# Shaping a nanobody against a helical surface of an MpsC domain protein

The starting design is a nanobody of 118 residues that sits against a largely helical surface of its target, a Na+-translocating membrane potential-generating system MpsC domain-containing protein from Atribacterota. The target sequence may represent a single domain. All structures and effects described here are predictions from a structural model and have not been verified by experiment.

Target sequence: MKKKSELESQISSTLIQFEKEYMGRGPVDIKTYLFDDIVFIRLKGVLTKAETQLASGGSKDNRDLIKRVRIELLEKGRPLLEAIIENILNRKVVSLHTDISTRTGERLIIFTLNEPLNDLV

Starting nanobody: EVQLVESGGGLVQPGGSLRLSCAASGYTSSIDLTGWYRQAPGKGREFVAAILKNGKIVYADSVKGRFTISRDNSKNTVYLQMNSLRAEDTAVYYCAASNLGSPAKTYWGQGTQVTVSS

The two are predicted to dock like this:
Amino acid sequence: MKKKSELESQISSTLIQFEKEYMGRGPVDIKTYLFDDIVFIRLKGVLTKAETQLASGGSKDNRDLIKRVRIELLEKGRPLLEAIIENILNRKVVSLHTDISTRTGERLIIFTLNEPLNDLV
Amino acid sequence: EVQLVESGGGLVQPGGSLRLSCAASGYTSSIDLTGWYRQAPGKGREFVAAILKNGKIVYADSVKGRFTISRDNSKNTVYLQMNSLRAEDTAVYYCAASNLGSPAKTYWGQGTQVTVSS
């Protein structure tokens, strides 16, 4: 039996690699929380300096474009990411919810699972 | 630690087929998944297909039904059969092998060019 903290660390490490491969750089900070049927992942510092400048100096359209590009990149890798989460947790992913704040450079990624994680210690 | 060598790329007409190979050597017992990624000029790297150690297979939506990933454990080789190729499949195809530990580690091949043109 793996400990909850070990699984959280494993998921965080995987997300760092995913962010590097699909978004061009890893986050400044990441934290994963496992509770009930939820995988909650908070990433900080996910925007590049160029994206941050574009968001702060541009119109609402520029900020929306940054969000759309980031969502599209995630969707292209989503089947792989879900398969990895399912493999680590021995569960099925039911849904994925995500958003990015162009104001703070923070991303949230939330998976919901088919069964609670009540076999963790 | 793990070395990956891709082969099988080339020039092919639309509608054609190619089979890519990824031969792994070194410390391969630690690998939890092996997959294919591609990168077209001026674009970011895109997931294509992967096979996990337990045999589970996953595809990107853009290639599902046209591409097939398979594995021959006796040769430490993973294959990507690409059928019904289209111009938008033109890219450098990379093999990658991952240990899903803490920390996770991914090893990359050098890539093989696939060009689909009439």

Residues are numbered sequentially along each chain, without an antibody numbering scheme.

The binder's CDR3 loop lies along a helix near the target's N-terminus. Its Ser102 hydrogen-bonds to target Ser9, while Leu100 and Ala104 form backbone hydrogen bonds with target Gln10 and Ser13. Leu100 also reaches Ile84 on a second target helix, as does Leu33 from CDR1.

CDR2 follows that second helix. Binder Leu52 rests against target Asn87, and binder Val58 covers target Pro79, Leu80 and Ala83. The binder's Lys56 forms a salt bridge with the target's Glu86, although the target's like-charged Lys92 is close by.

The framework also takes part. Its Tyr37 and Phe47 lie against target Tyr22 and Leu80, with a backbone hydrogen bond between Phe47 and Tyr22. Binder Arg45 pairs with target Glu21, which binder Trp108 also contacts, and binder Glu46 meets target Lys76.

Each trial makes substitutions in the binder and compares the result with the parent, the best design up to that point.

## The CDR2 and CDR3 footprints

Trial 1 makes Ser102→Asp, and predicted binding is greatly reduced. The serine hydrogen-bonds to target Ser9, but the aspartate variant cannot be placed reliably on the target, so its contacts are unknown. One possible explanation is that a negative charge is unwelcome near the target's Glu6. The starting design remains the parent.

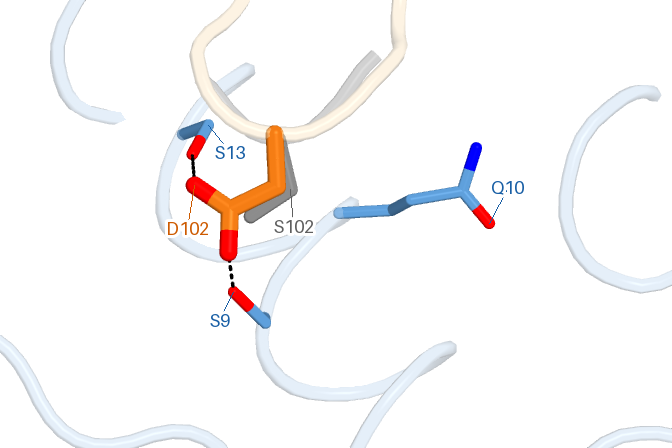
Ser102→Asp beside target Ser9, Gln10 and Ser13, with the old side chain gray, the new one orange and target residues blue. Each close-up shows one of several predicted models, with close polar atoms joined by dashes; only those that persist from model to model count as bonds in the text.

Trial 2 combines Leu52→Gln and Lys56→Arg, and this variant may well bind far less tightly than the parent. No dependable binding arrangement emerges. Arginine keeps the charge that pairs with target Glu86, whereas glutamine makes the contact with target Asn87 polar. Lost nonpolar surface is a plausible cause, but the two changes cannot be separated, and neither is kept.

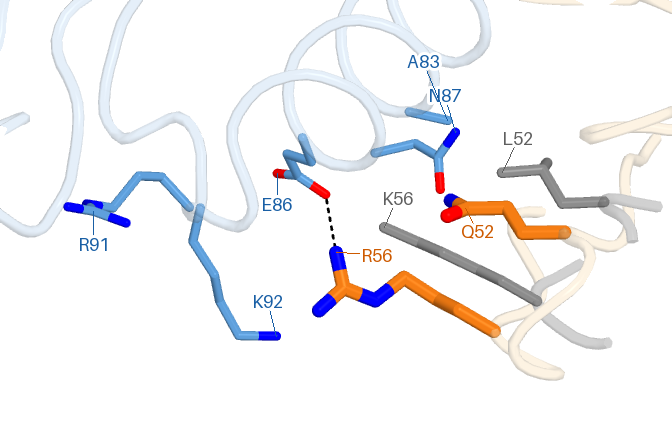
Leu52→Gln and Lys56→Arg near target Ala83, Glu86, Asn87 and Lys92.

Trial 3 introduces Ala50→Tyr and Pro103→Tyr, with a predicted effect that is strongly unfavorable for binding. The original residues only graze target Leu80 and Ser13, respectively, and the variant's position is uncertain. A light contact need not mean there is room for an aromatic ring, and removing proline may also loosen CDR3. The parent stands.

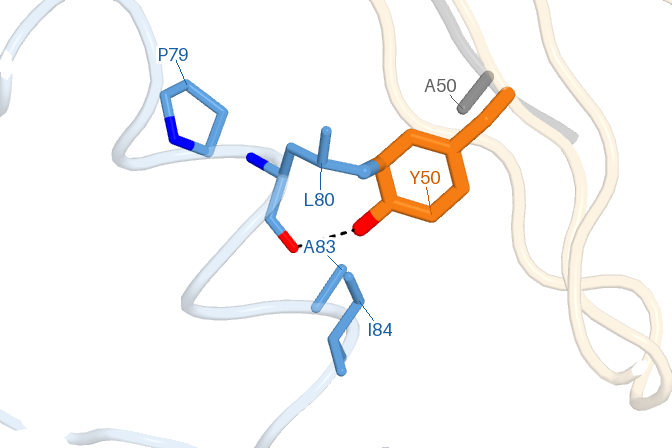
Ala50→Tyr facing target Pro79, Leu80, Ala83 and Ile84.

Once Val58→Leu and Leu100→Ile are made in trial 4, the binder is expected to grip far more loosely than the parent. Both sites stay hydrophobic, yet the model finds no convincing fit. Leucine may be too long for the valine's seat on target Pro79, Leu80 and Ala83. Isoleucine branches next to the backbone and might disturb the contacts with target Gln10 and Ile84. Both are discarded.

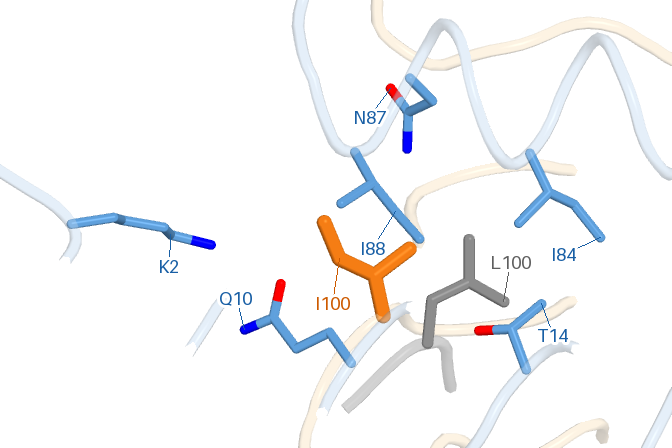
Leu100→Ile among target Gln10, Thr14, Ile84, Asn87 and Ile88.

With Tyr59→Thr, Pro103→Leu and Ala104→Val in trial 5, predicted binding moves sharply downward. In the parent, Tyr59 brushes target Pro79 and Pro103 brushes target Ser13, while Ala104 sits against Ser13 and makes a backbone hydrogen bond to it. The variant has no trustworthy placement. Changing adjacent CDR3 residues could reshape the loop, although any of the three might be responsible. None is retained.

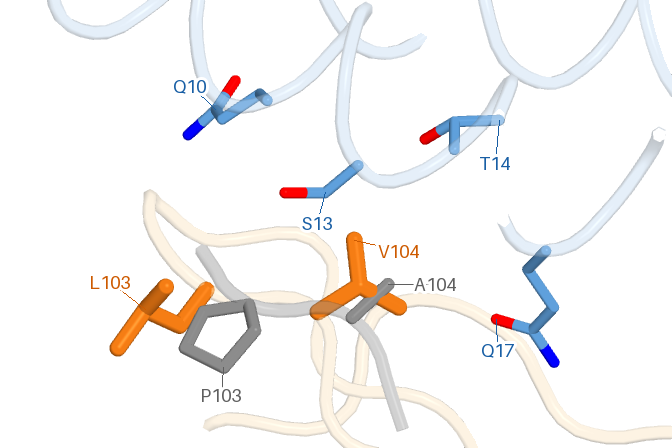
Pro103→Leu and Ala104→Val alongside target Gln10, Ser13, Thr14 and Gln17.

The trial 6 binder, carrying Leu33→Met and Leu52→Asn, is predicted to underperform the parent by a wide margin. The leucines contact target Ile84 and Asn87, respectively, and their replacements leave the complex poorly defined. Methionine is more flexible and asparagine shorter and polar, so either could weaken the fit to this helix. The parent is unchanged.

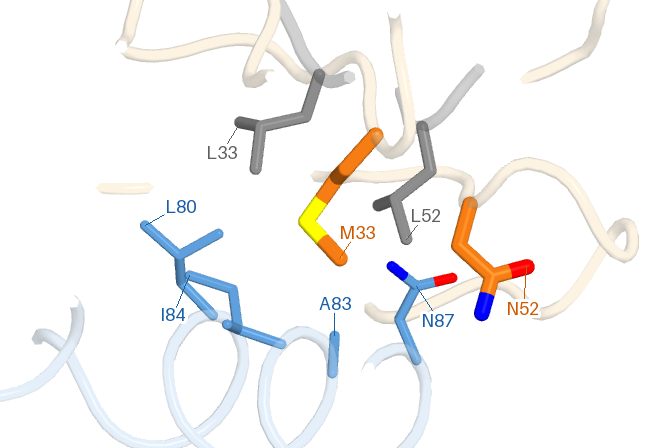
Leu33→Met and Leu52→Asn opposite target Leu80, Ala83, Ile84 and Asn87.

Following Ala104→Ser in trial 7, predicted binding is essentially unaltered. The backbone hydrogen bond to target Ser13 survives, though the close packing against that residue goes, as does the contact between binder Tyr37 and target Tyr22. A backbone bond does not require a particular side chain, which may explain why another small residue is tolerated. With no clear gain, alanine stays.

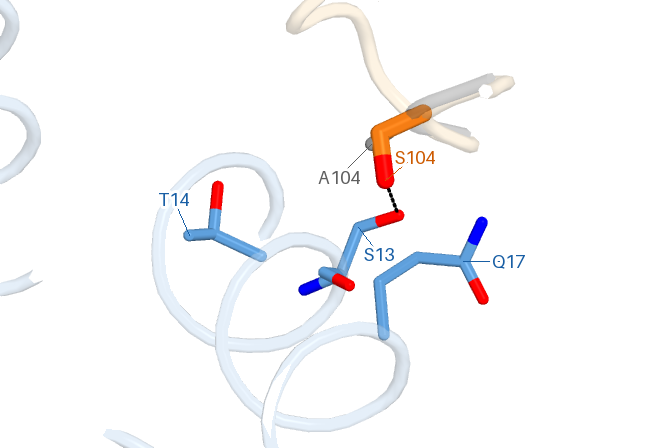
Ala104→Ser next to target Ser13, Thr14 and Gln17.

Taken together, Leu33→Phe, Val58→Ile and Ser102→Ala in trial 8 may well leave binding much weaker than the parent's. Two residues grow against the target helix bearing Leu80 and Ile84, and the hydroxyl that bonds to target Ser9 is removed. Crowding is conceivable, but without a reliable model of the complex the cause remains open. All three are dropped.

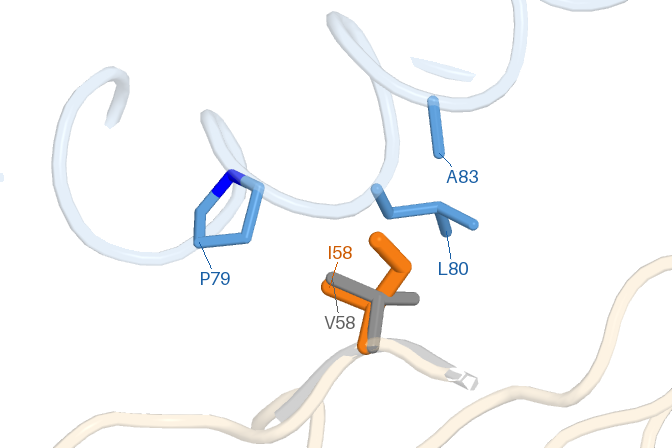
Val58→Ile over target Pro79, Leu80 and Ala83.

Trial 9 brings together Lys53→Arg, Asn54→Ser and Ser102→Leu, and the computed effect on binding is highly unfavorable. In the parent, Lys53 has no persistent target contact, Asn54 skims target Asn87, and Ser102 bonds to target Ser9. The variant does not settle into a credible position, and the old contacts do not reveal which change matters. It is set aside.

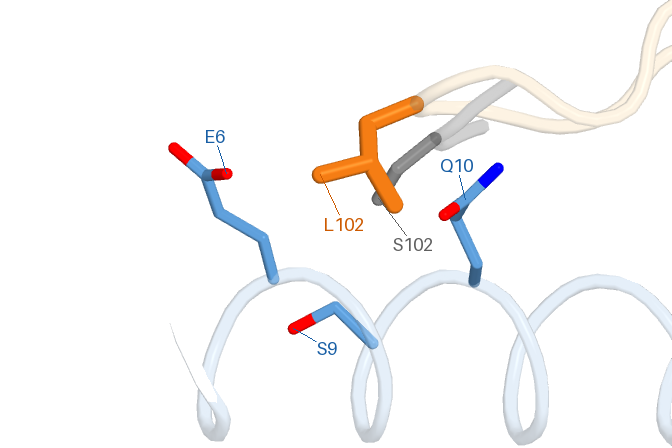
Ser102→Leu near target Glu6, Ser9 and Gln10.

Once trial 10 makes Leu52→Tyr, Asn54→His and Ser102→Asp, the predicted grip is far looser than the parent's. Two larger side chains replace those near target Asn87, and again no secure placement is found. The aspartate already produces a large predicted loss on its own, so little can be learned here about the CDR2 pair. The parent remains.

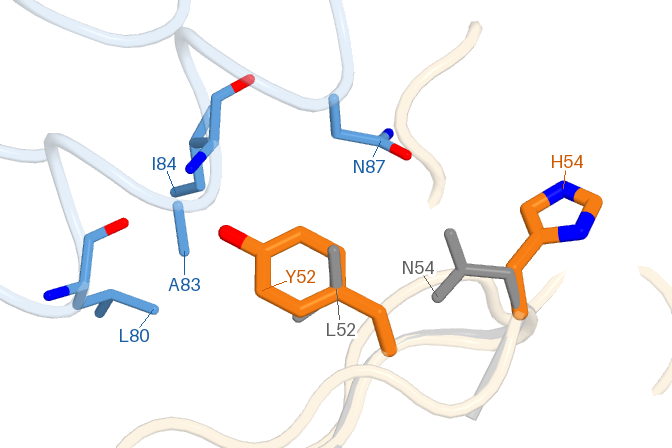
Leu52→Tyr and Asn54→His near target Leu80, Ala83, Ile84 and Asn87, with the variant laid onto the parent's pose.

For Val58→Phe and Gly101→Leu in trial 11, the direction of predicted binding is steeply downward. Valine fits against target Pro79, Leu80 and Ala83, and glycine passes lightly over target Gln10 and Ser13. The new contacts cannot be established. Both sites may lack space, and CDR3 may need glycine's backbone freedom. Neither substitution is kept.

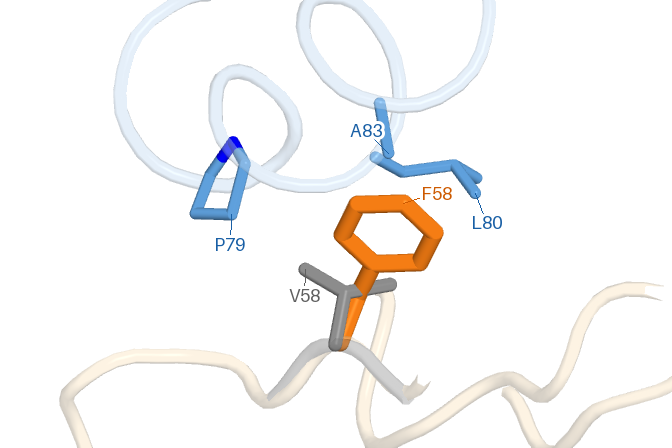
Val58→Phe against target Pro79, Leu80 and Ala83, with the variant laid onto the parent's pose.

Carrying Leu100→Phe and Ser102→Leu, the trial 12 binder is predicted to outperform the parent. Phe100 keeps the backbone hydrogen bond to target Gln10 and the contact with Ile84, and now also presses against target Gln10, Thr14, Asn87 and Ile88. Leu102 exchanges a hydrogen bond for packing against target Ser9 and Gln10, and binder Ala104 gains contact with target Thr14.

Some interactions are lost: binder Glu46 with target Lys76, binder Val58 with target Ala83, and the backbone bond between binder Phe47 and target Tyr22. The likely explanation for the net gain is broader burial, with the ring spanning both helices, though the credit belongs to the pair. Leu102 was also present in trial 9, a reminder that a combination's result does not judge each member. This variant becomes the parent.

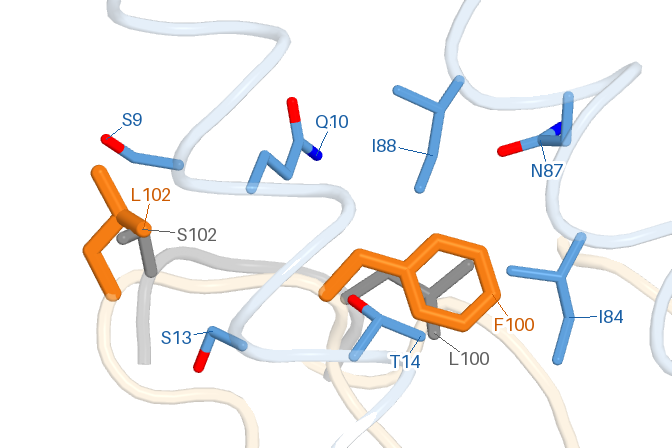
Leu100→Phe and Ser102→Leu among target Ser9, Gln10, Ser13, Thr14, Ile84, Asn87 and Ile88.

## Around target Ala83, Ile84 and Asn87

Following Ile57→Leu in trial 13, predicted binding is enhanced. Neither side chain makes a lasting contact with the target, so the contacts do not explain the result. An indirect effect on CDR2 is possible, since the position lies between the binder's contact residues Lys56 and Val58. Leu57 is carried forward in the new parent.

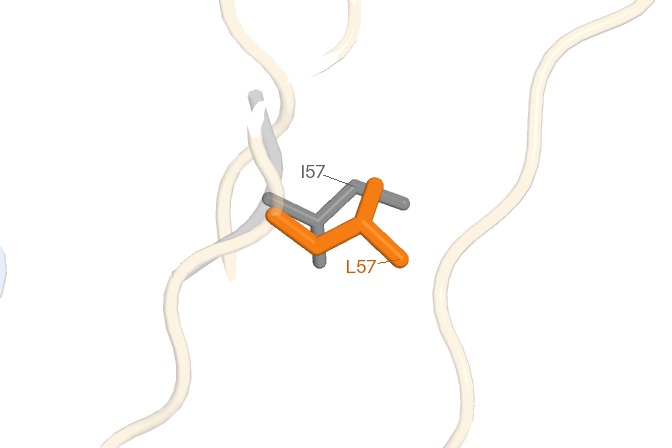
Ile57→Leu, with no target residue close enough to be drawn.

The trial 14 variant, with Leu33→Glu and Leu52→Glu, may well bind much less tightly than the parent. In this parent, Leu33 lies against target Leu80, and Leu52 against target Ala83 and Asn87. The glutamate variant has no reliable docking position. Burying carboxylates on a largely nonpolar patch is probably costly, and the target's Glu86 could add repulsion. Both leucines stay.

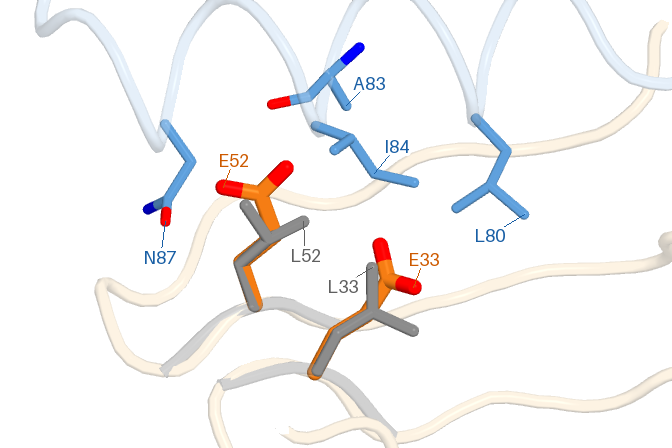
Leu33→Glu and Leu52→Glu facing target Leu80, Ala83, Ile84 and Asn87, with the variant laid onto the parent's pose.

Trial 15 makes Ser29→Phe, Leu52→Phe and Ser98→Gln, and the predicted effect is favorable for binding. Phe52 retains the leucine's contacts with target Ala83 and Asn87 and extends to Ile84. Gln98 comes into light contact with target Thr14, Gln17 and Ile84, where serine had no steady partner. Position 29 lacks a steady contact both before and after. Wider nonpolar coverage by Phe52 is an attractive explanation, but the trial does not isolate it. All three pass into the new parent.

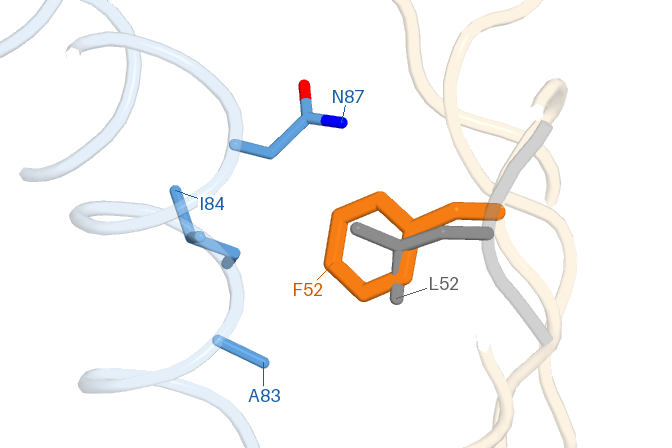
Leu52→Phe against target Ala83, Ile84 and Asn87.

Once Phe52→Arg is made in trial 16, the binder is expected to grip more loosely than the parent. Arginine lies along target Glu86 and Asn87, forming a salt bridge with the first and a hydrogen bond with the second. However, it gives up target Ala83 and Ile84. Binder Leu33 also loses Ile84, and binder Phe100 loses its packing against target Gln10.

This single substitution suggests that nonpolar coverage is worth more here than new polar bonds, which must compete with water. Phe52 is retained.

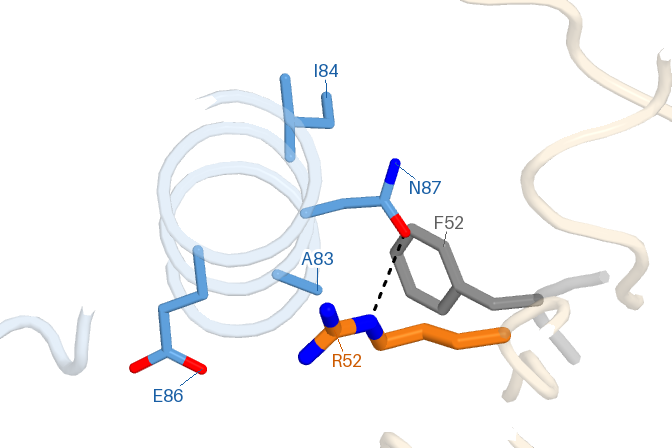
Phe52→Arg beside target Ala83, Ile84, Glu86 and Asn87.

With Phe52→Tyr and Phe100→Trp in trial 17, predicted binding heads far downward. In the parent, both rings contact target Ile84 and Asn87, but the variant yields no dependable complex. The added hydroxyl or the larger indole may overfill this shared region, so aromatic character alone seems insufficient. Both phenylalanines stay.

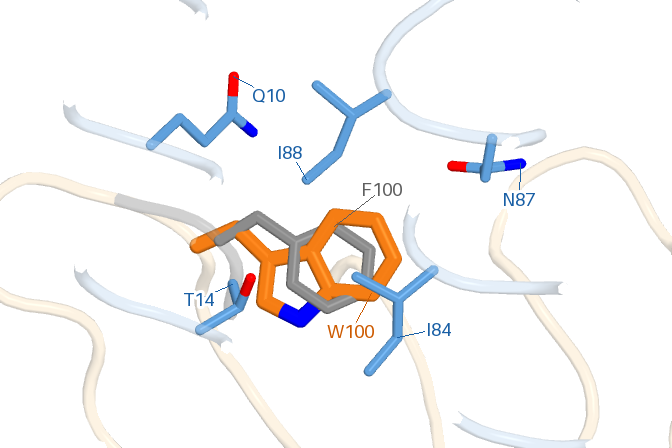
Phe100→Trp among target Gln10, Thr14, Ile84, Asn87 and Ile88.

## Along the helix from target Ser9 to Glu21

The trial 18 binder, carrying Tyr59→Phe, Leu102→Glu and Thr106→Ile, is predicted to underperform the parent. Position 59 still grazes target Pro79. Glu102 keeps contact with target Ser9 but loses Gln10, and Ile106 brushes target Gln17 without reaching Glu21 as threonine does. Binder Ala104 also loses target Thr14. The result agrees with trial 1 in suggesting that an acid suits position 102 poorly, although the other substitutions may contribute. None is adopted.

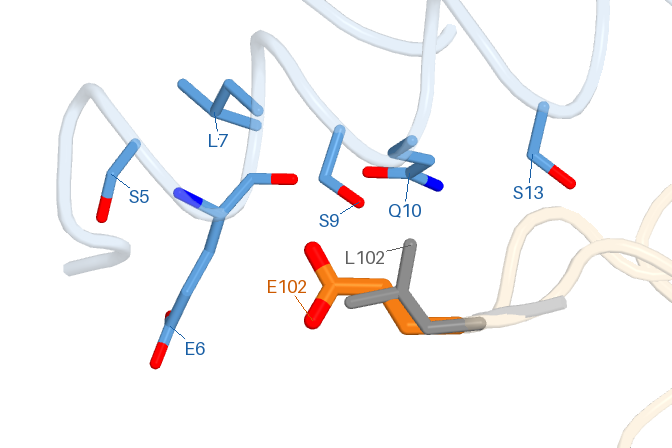
Leu102→Glu near target Glu6, Ser9, Gln10 and Ser13.

Following Ala104→Tyr and Thr106→Asn in trial 19, predicted binding is reduced. Tyrosine lies against target Ser13 and Gln17, but the alanine's backbone hydrogen bond to Ser13 and its contact with Thr14 disappear. Asn106 keeps only a light touch on target Gln17. Binder Phe100 loses packing against target Gln10 and Thr14, and binder Tyr37 loses target Tyr22. The bulky ring may prop CDR3 away from the helix, though it is not tested alone. The parent stands.

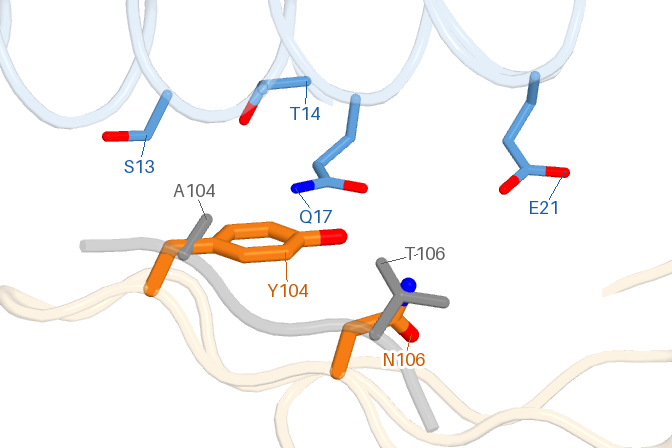
Ala104→Tyr and Thr106→Asn alongside target Ser13, Thr14, Gln17 and Glu21.

## The whole interface

The best design overall is the one from trial 15, which carries Ser29→Phe, Leu52→Phe, Ile57→Leu, Ser98→Gln, Leu100→Phe and Ser102→Leu. It is predicted to bind far better than the starting design, and its interface is modelled with moderate confidence.

Final nanobody: EVQLVESGGGLVQPGGSLRLSCAASGYTFSIDLTGWYRQAPGKGREFVAAIFKNGKLVYADSVKGRFTISRDNSKNTVYLQMNSLRAEDTAVYYCAAQNFGLPAKTYWGQGTQVTVSS

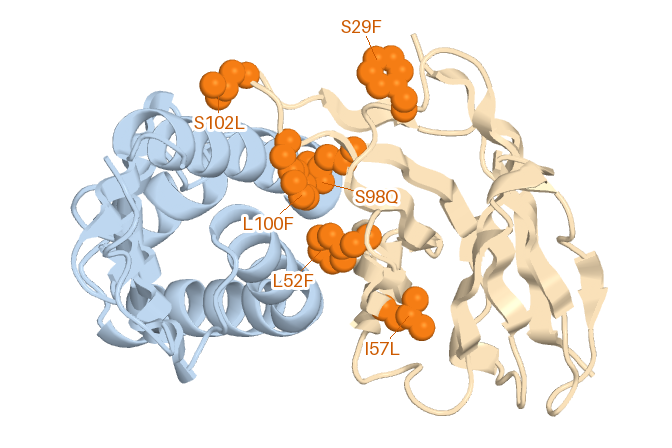
The whole final complex, with the target pale blue, the binder pale orange and the side chains that differ from the start as orange spheres.

The predictions favor close-fitting nonpolar coverage of the target's two helices. At its center are binder Phe100, which spans from target Gln10 and Thr14 to Ile84, Asn87 and Ile88, and binder Phe52, which covers target Ala83, Ile84 and Asn87. Along the first helix, they favor leucine at binder position 102 against target Ser9 and Gln10, and a small residue at 104 that preserves the backbone bond to target Ser13.

Around this core, the favored design keeps Leu33 on target Leu80 and Ile84, and Val58 on target Pro79 and Ala83. Framework Tyr37 and Phe47 cover target Tyr22 and Leu80, Trp108 meets target Glu21, and Lys56 pairs with target Glu86 at the edge. Leu57 is also favored, for reasons the contacts do not show.

The predictions argue against an acid at binder position 102 and against trading the ring at 52 for a salt bridge. Less certainly, because the evidence comes from combinations, they discourage other polar residues at 52, an acid at 33, tryptophan at 100, replacement of Pro103, and added bulk at 50, 58, 101 or 104. Extra size appears useful where it covers more of the target while leaving the CDR3 backbone bonds in place.